The target is protein MIX23-like isoform X2 from the pipefish genus Syngnathus, possibly just one domain of it. The binder is a nanobody, numbered sequentially along the chain shown.

Target sequence: MAAPGGTLNCEDFSMFQEVLRLMRNIDDRIVHALNTTVPTVSFSAKIDATQTCKELYDSMIEAHLSRDKAIKACITHTSEVVGQLREARLKNNADIALIKQLRKEQTKLKLMQSEMNVEEVVKDRSLKVAVQSCVRRVKSSRLSTQPWGAPVPSVMLAEILSPTRTTCGL

Starting design: QVQLQESGGGLVQPGGSLRLSCAASGSITSRNFVGWYRQAPGKQREPVAISIGPNFADYAEPVKGRFTISRDNAQNKVYLQMNSLKPEDTAVYYCWLLKTSGAYLSWGQGTQVTVSS

Predicted complex (target, then binder):
Amino acid sequence: MAAPGGTLNCEDFSMFQEVLRLMRNIDDRIVHALNTTVPTVSFSAKIDATQTCKELYDSMIEAHLSRDKAIKACITHTSEVVGQLREARLKNNADIALIKQLRKEQTKLKLMQSEMNVEEVVKDRSLKVAVQSCVRRVKSSRLSTQPWGAPVPSVMLAEILSPTRTTCGL
Amino acid sequence: QVQLQESGGGLVQPGGSLRLSCAASGSITSRNFVGWYRQAPGKQREPVAISIGPNFADYAEPVKGRFTISRDNAQNKVYLQMNSLKPEDTAVYYCWLLKTSGAYLSWGQGTQVTVSS
Repeated sequence: MAAPGGTLNCEDFSMFQEVLRLMRNIDDRIVHALNTTVPTVSFSAKIDATQTCKELYDSMIEAHLSRDKAIKACITHTSEVVGQLREARLKNNADIALIKQLRKEQTKLKLMQSEMNVEEVVKDRSLKVAVQSCVRRVKSSRLSTQPWGAPVPSVMLAEILSPTRTTCGL
Repeated sequence: QVQLQESGGGLVQPGGSLRLSCAASGSITSRNFVGWYRQAPGKQREPVAISIGPNFADYAEPVKGRFTISRDNAQNKVYLQMNSLKPEDTAVYYCWLLKTSGAYLSWGQGTQVTVSS
């Protein structure tokens, strides 16, 4: 039987990495959608390239925020476990099982903190690729209506990259 | 945690169709990501389809044009319509959900699809 799903596994680091890899694959799916949903001229009139880019870009931000939150939750949990083991070791400083468990949890915590750095790199790379794909889509749409090679206005690209649909309180 | 249950798999002849269904025990919102992966014997799990918000989907190249993902957020269900099935589509199909508010990824137990004459 297949195992039930779950959040990032803070106890088992190789499961932590596997689930995180699967969550990061969502970025690849979004980029693929941006690159392969190139409509024809008549189809472009029905589907707004700017709106498509905004929706898929916002989806990529949402995927990153979900991963970031999950990694931070595991770092917090593992930090608490390390703290508890340090207290237990102070009471039983010759207990070899406690020493080994503490070292194991400390190593896991360090690797999870490294995954935060990896997440920032993944996010930055995914967003850069998405912006590049969006620029191409907007240029293709505008070339259909502007046969000359006019540059895409900076204002239009800023609209694509705007993170929120509302500004209430943020 | 949200539990997922796939159904609708079975044995079908080449060229046939199947509709897979995935029932979620909790809500699916427009901000959640939902999709399907498959795993053939002796192979790694591979993506099949993803619903990216209510307006967009992405498909793996081998299934593009033949498979359609859809969702019914009101009923907490995800579907995969599979047409023009080929023997190479034989696999266990898993539905998955990323609940972005809870920051977790769920899988179902899988449903077997066998395409054979």

How does the starting design sit? It lies mainly against target helices. In CDR1, F33 rests on the target's I26, I30, S59 and A63, while R31 forms a salt bridge with E62. In CDR2, I50 and I52 cover I26, R29, I30 and L56, F56 lies on T52, E55 and L56, and D58 pairs with R29. In CDR3, W96 and L98 meet I26, T100 hydrogen-bonds to E62, and L105 joins G6 backbone to backbone. Structures and outcomes here are all computed, not measured, so read every effect on binding as a prediction.

The starting design is the first template. A trial's substitutions carry forward only if it becomes the new template.

Trial 1: positions 52, 55 and 103

Problem: The substitutions are I to L at position 52, N to T at position 55 and A to V at position 103. I52 touches the target's I30 and L56, N55 hydrogen-bonds to E55, and A103 rests on S66 and K69. Do they affect how the binder binds?

Solution: They seem to: predicted binding weakens by a large margin, and the template stays. L52 keeps its contacts and V103 reaches L8, M23, S66 and R67, but T55 touches nothing steadily. T100 also loses its hydrogen bond to E62. Lost polar contacts may outweigh the added greasy ones.

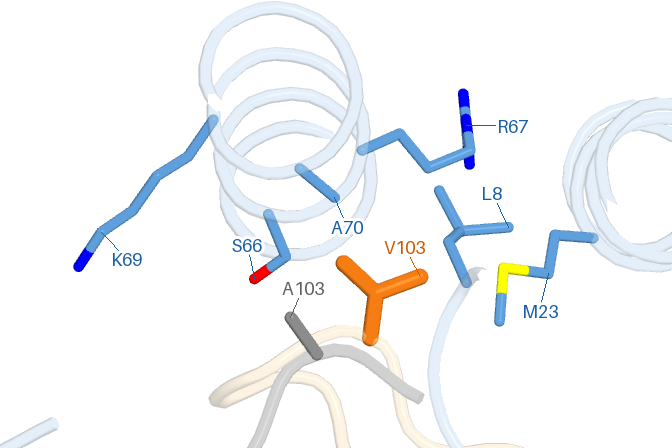
A to V at position 103, with the target's L8, M23, S66, R67, K69 and A70; the old side chain is gray, the new one orange and the target's residues blue. Only one of the repeated predictions is pictured each time, with dashes for its possible hydrogen bonds; the text goes by what most predictions agree on, which may be fewer bonds.

Trial 2: positions 33 and 53

Problem: The substitutions are F to Y at position 33 and G to T at position 53. F33 rests on I26, I30, S59 and A63; G53 has no steady contact. Do they compromise binding relative to the template?

Solution: No, the predicted binding roughly matches it, and the template stays. Y33 hydrogen-bonds to S59 but keeps only I26 of its other contacts. T53 now meets E55 and L56, while the binder's D58 loses H32 as the pose shifts. Gains and losses plausibly cancel.

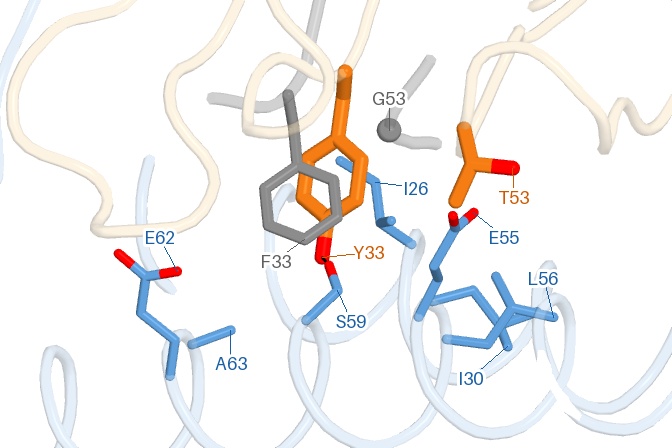
F to Y at position 33 and G to T at position 53, with the target's I26, I30, E55, L56, S59, E62 and A63.

Trial 3: positions 33, 56 and 103

Problem: The substitutions are F to Y at position 33, F to V at position 56 and A to V at position 103. F33 covers I26, I30, S59 and A63, F56 covers T52, E55 and L56, and A103 meets S66 and K69. Is predicted binding tighter or looser?

Solution: Looser, by prediction; the template stays. Y33 gains a hydrogen bond to S59 and V103 touches more residues, but V56 keeps only L56. The smaller side chain at 56 probably covers less surface, though three changes arrive together.

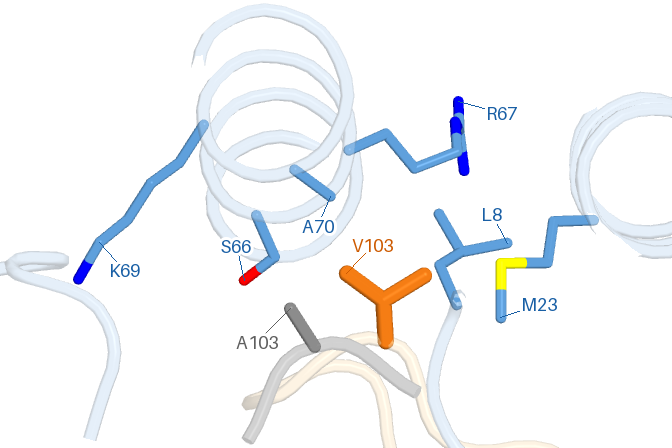
A to V at position 103, with the target's L8, M23, S66, R67, K69 and A70.

Trial 4: positions 33 and 99

Problem: The substitutions are F to Y at position 33 and K to N at position 99. F33 sits on I26, I30, S59 and A63, while K99 only grazes S66. Keep or toss?

Solution: Toss; binding is predicted to worsen, and the template stays. Y33 hydrogen-bonds to S59, but N99 touches nothing steadily. Nearby, T100 loses its contacts with E62, and the S101 backbone loses its hydrogen bond to K69. Those losses in CDR3 may explain the result.

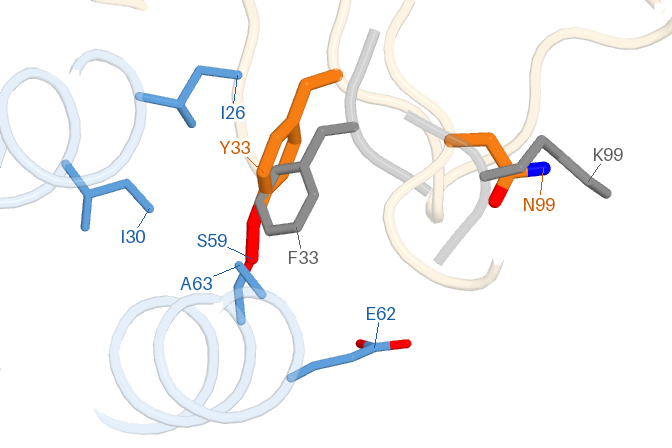
F to Y at position 33 and K to N at position 99, with the target's I26, I30, S59, E62 and A63.

Trial 5: positions 33, 52 and 56

Problem: Imagine a binder that differs from the template only by F to I at position 33, I to T at position 52 and F to I at position 56. The old residues together cover I26, I30, S59, A63, T52, E55 and L56. How does its predicted affinity compare?

Solution: Much lower, by prediction; the template stays. The model settles on no reliable placement, so there are no new contacts to read. Losing two aromatic rings and adding a polar threonine may strip away too much greasy surface.

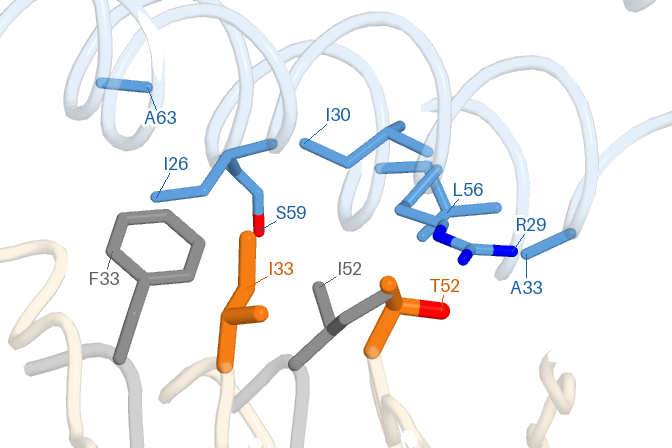
F to I at position 33 and I to T at position 52, with the target's I26, R29, I30, A33, L56, S59 and A63.

Trial 6: positions 59 and 100

Problem: The substitutions are Y to E at position 59 and T to S at position 100. Y59 lightly touches H32; T100 hydrogen-bonds to E62 and rests on E62 and S66. Does binding suffer?

Solution: No, it is predicted to hold steady, and the template stays. E59 makes no steady contact. S100 keeps the hydrogen bond to E62, as its hydroxyl group allows, which may be why little changes.

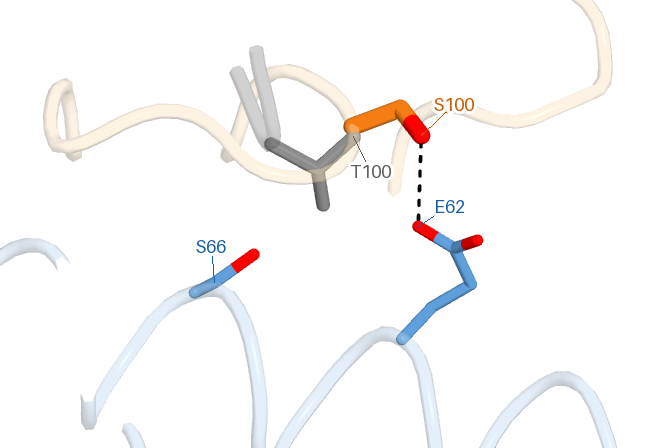
T to S at position 100, with the target's E62 and S66.

Trial 7: positions 50, 98 and 103

Problem: The substitutions are I to Y at position 50, L to I at position 98 and A to T at position 103. I50 touches I26 and R29, L98 touches I26, and A103 touches S66 and K69. Do they affect binding?

Solution: They seem to: binding is predicted to be far weaker, and the template stays. No trustworthy pose emerges, so the contacts cannot say which substitution does the harm.

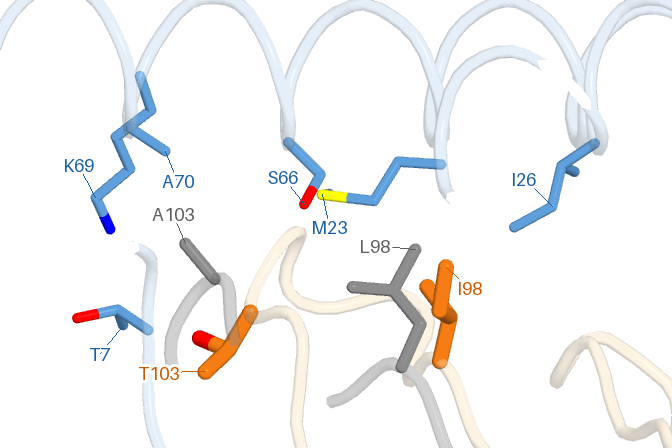
L to I at position 98 and A to T at position 103, with the target's T7, M23, I26, S66, K69 and A70.

Trial 8: positions 53 and 98

Problem: The substitutions are G to T at position 53 and L to Y at position 98. G53 has no steady contact, and L98 rests on I26. Do they compromise binding?

Solution: No, they are a predicted improvement, and this design becomes the new template. Y98 covers M23 and I26 and hydrogen-bonds to R67, while T53 only brushes E55 and L56. The pose shifts, and F56 gains A33 and L34. A tyrosine can offer both a ring and a polar group here, a likely advantage, though T53 is not ruled out as a contributor.

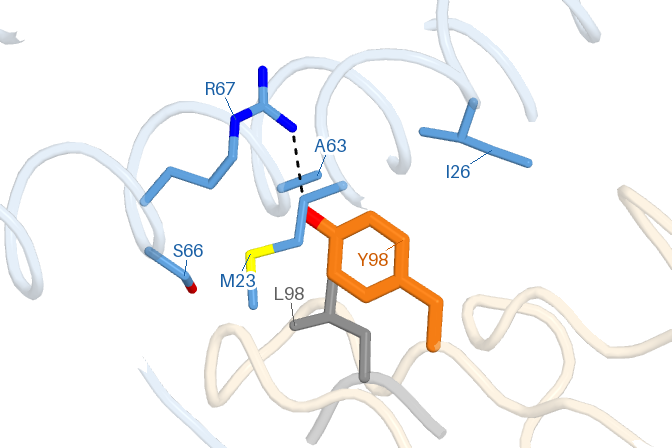
L to Y at position 98, with the target's M23, I26, A63, S66 and R67.

Trial 9: positions 30, 52 and 53

Problem: The substitutions are S to L at position 30, I to P at position 52 and T to R at position 53. S30 touches nothing steadily, I52 rests on I30 and L56, and T53 brushes E55 and L56. Tighter or looser, by prediction?

Solution: Neither, really; predicted binding is about the same, and the template stays. L30 still finds no partner, and P52 keeps both contacts. R53 forms a salt bridge with E55, opposite charges meeting, but F56 loses T52 and D58 no longer rests on R29, which may offset it.

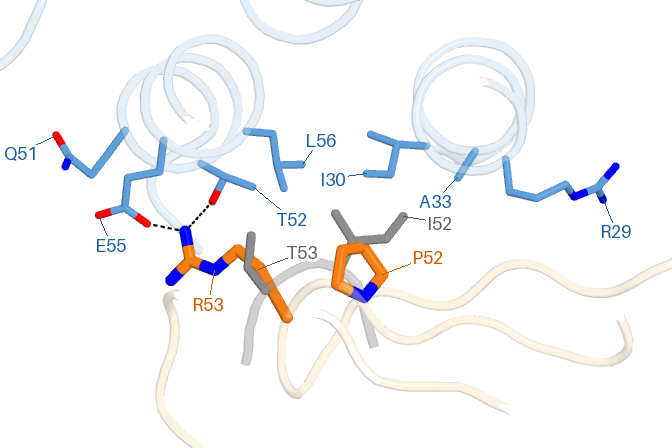
I to P at position 52 and T to R at position 53, with the target's R29, I30, A33, Q51, T52, E55 and L56.

Trial 10: positions 56, 98 and 100

Problem: The substitutions are F to V at position 56, Y to L at position 98 and T to V at position 100. F56 covers A33, L34, T52, L56 and R137, Y98 touches M23 and I26 and hydrogen-bonds to R67, and T100 hydrogen-bonds to E62. Keep or toss?

Solution: Toss; predicted binding worsens, and the template stays. V56 only skims A33, T52 and L56. L98 keeps its greasy contacts but not R67, and V100 loses the hydrogen bond to E62. Neither new side chain in CDR3 can hydrogen-bond, a probable part of the cost.

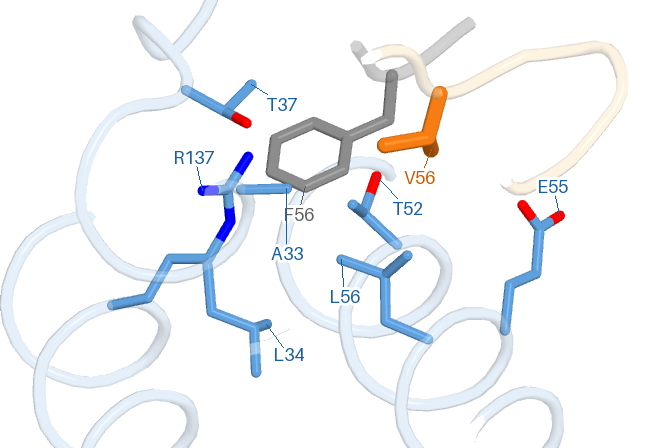
F to V at position 56, with the target's A33, L34, T37, T52, E55, L56 and R137.

Trial 11: positions 50, 57 and 98

Problem: Imagine a binder that differs from the template only by I to L at position 50, A to L at position 57 and Y to L at position 98. I50 grazes I26, A57 grazes A33 and T37, and Y98 holds M23, I26 and R67. How does its predicted affinity compare?

Solution: Lower, by prediction; the template stays. L50 moves to R29, L57 finds no steady contact, and L98 touches M23 and S66 without the hydrogen bond to R67. That lost bond is one plausible reason, but the pose also shifts.

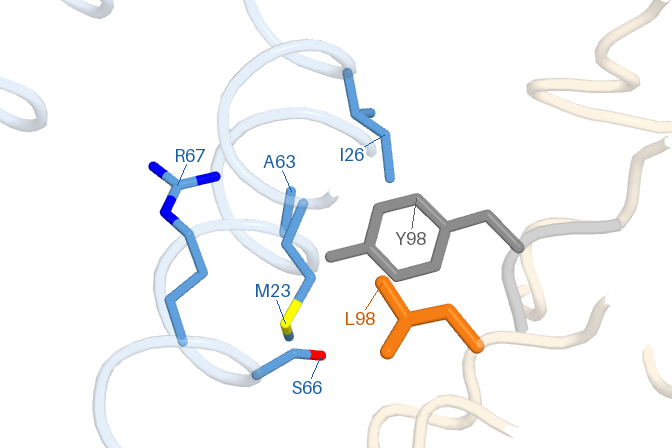
Y to L at position 98, with the target's M23, I26, A63, S66 and R67.

Trial 12: positions 33 and 103

Problem: The substitutions are F to Y at position 33 and A to V at position 103. F33 rests on I26, I30 and S59, and A103 on M23, S66 and R67. Does binding suffer?

Solution: Yes, it is predicted to suffer, and the template stays. Y33 adds a hydrogen bond to S59, and V103 adds L8 and A70. Yet the binder's D58 loses contacts with R29, H32 and A33. The bulkier valine may cost more than its contacts return.

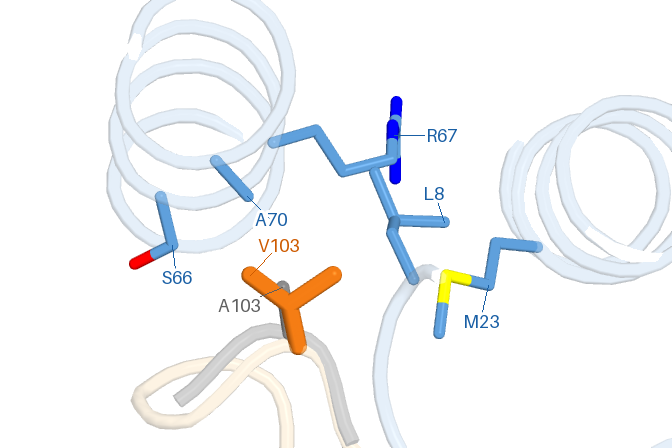
A to V at position 103, with the target's L8, M23, S66, R67 and A70.

Trial 13: positions 56 and 98

Problem: The substitutions are F to I at position 56 and Y to L at position 98. F56 covers A33, L34, T52, L56 and R137; Y98 touches M23 and I26 and hydrogen-bonds to R67. Do they affect binding?

Solution: They seem to: predicted binding weakens, and the template stays. I56 only skims A33, T52 and L56, and L98 loses R67. Both swaps remove an aromatic ring, which likely leaves less surface covered.

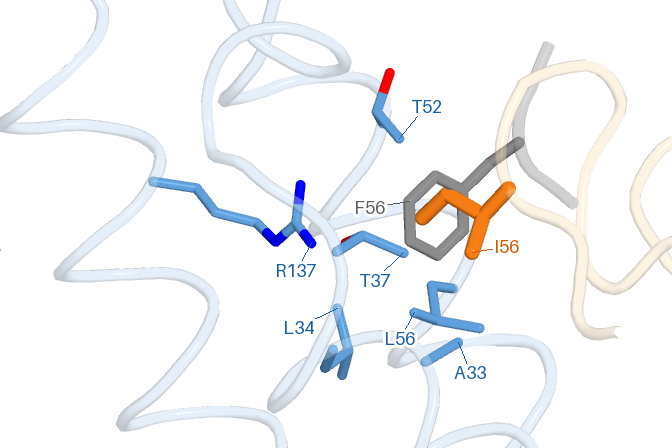
F to I at position 56, with the target's A33, L34, T37, T52, L56 and R137.

Trial 14: positions 56, 58 and 104

Problem: The substitutions are F to D at position 56, D to N at position 58 and Y to V at position 104. F56 spans A33, L34, T52, L56 and R137, D58 has a salt bridge with R29 and hydrogen bonds to H32 and the A33 backbone, and Y104 rests on G6. Do they compromise binding?

Solution: Yes, severely, by prediction; the template stays. D56 gains a salt bridge with R137 but gives up the greasy contacts. N58 still hydrogen-bonds to R29 and H32, but, being uncharged, cannot keep the salt bridge. V104 stays on G6. One new charge pair probably does not repay these losses.

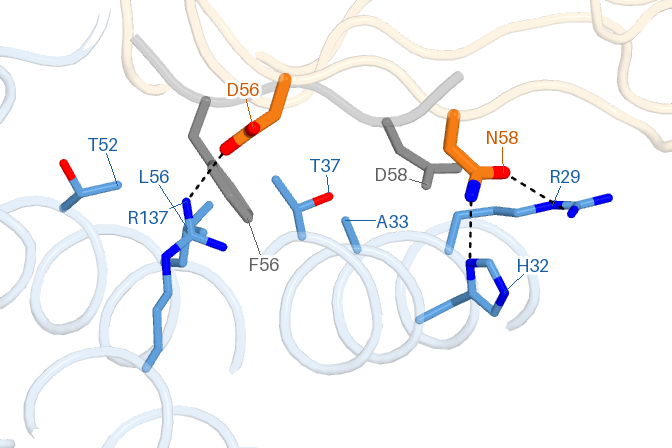
F to D at position 56 and D to N at position 58, with the target's R29, H32, A33, T37, T52, L56 and R137.

Trial 15: positions 33, 52 and 104

Problem: The substitutions are F to Y at position 33, I to L at position 52 and Y to E at position 104. F33 rests on I26, I30 and S59, I52 on I30 and L56, and Y104 on G6. Tighter or looser, by prediction?

Solution: Tighter, by prediction; this design becomes the new template. Y33 keeps its contacts and adds a hydrogen bond to S59, L52 keeps only I30, and E104 touches G6 and T7. The extra hydrogen bond may help, but the three effects cannot be separated.

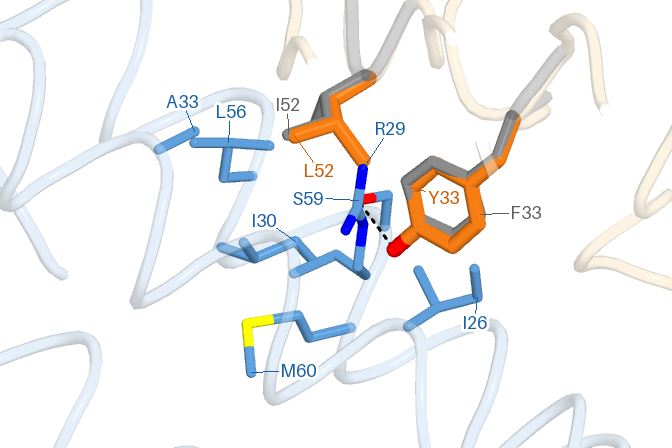
F to Y at position 33 and I to L at position 52, with the target's I26, R29, I30, A33, L56, S59 and M60.

Trial 16: positions 56, 57 and 98

Problem: The substitutions are F to V at position 56, A to G at position 57 and Y to V at position 98. F56 covers A33, L34, T52, L56 and R137, A57 grazes A33, and Y98 holds M23, I26 and R67. Keep or toss?

Solution: Toss; binding is predicted to worsen, and the template stays. V56 and V98 make only light contact, G57 makes none that is steady, and Y33 loses its hydrogen bond to S59. Smaller side chains probably leave the surface poorly covered.

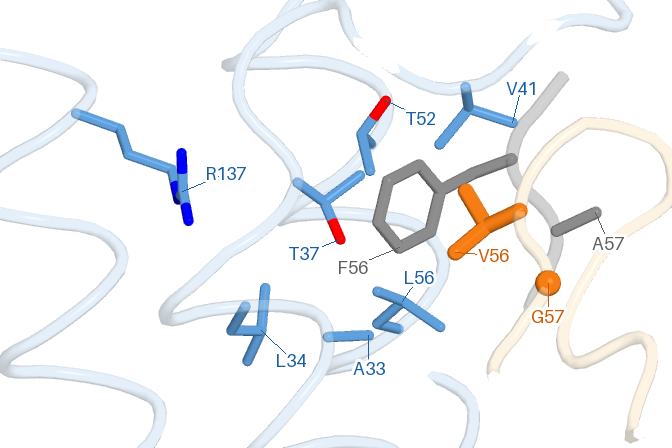
F to V at position 56 and A to G at position 57, with the target's A33, L34, T37, V41, T52, L56 and R137.

The best design

Which design finishes best? It is the one from trial 15, carrying T53 and Y98 from trial 8 plus Y33, L52 and E104. It is predicted to bind far better than the starting design.

Final design: QVQLQESGGGLVQPGGSLRLSCAASGSITSRNYVGWYRQAPGKQREPVAISLTPNFADYAEPVKGRFTISRDNAQNKVYLQMNSLKPEDTAVYYCWLYKTSGAELSWGQGTQVTVSS

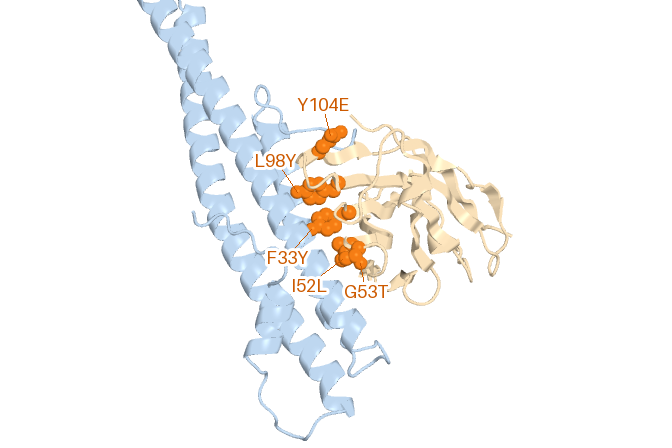
The whole final complex, with the target pale blue, the binder pale orange and the side chains that differ from the start shown as orange spheres.

What does this target want from a binder?

The predictions favor a broad aromatic at position 56, over A33, L34, T52, L56 and R137. Valine, isoleucine and aspartate there all appear in designs predicted to be weaker, though always with other changes. At 98 they favor tyrosine, which meets M23 and I26 and hydrogen-bonds to R67; leucine, isoleucine and valine fare worse in company.

Charge matters too. The binder's R31 faces the target's D58 and E62, and the binder's D58 faces R29. R31 is never varied, and D58 only once, in a poor combination, so keeping both is the cautious choice. At 100, a small hydroxyl side chain suits E62: serine holds steady, while valine appears in a design predicted to be weaker.

Position 103 favors a small alanine. Every design with valine or threonine there is predicted to be weaker, even when valine gains contacts. Position 33 accepts phenylalanine or tyrosine, with mixed results for tyrosine; isoleucine appears only in a failed trio. Position 52 tolerates leucine or proline in some settings, and E104 is promising but unisolated.

Above all, the predictions favor keeping the aromatics at 56 and 98 untrimmed, and they warn against assuming that a longer list of contacts means a better predicted binder.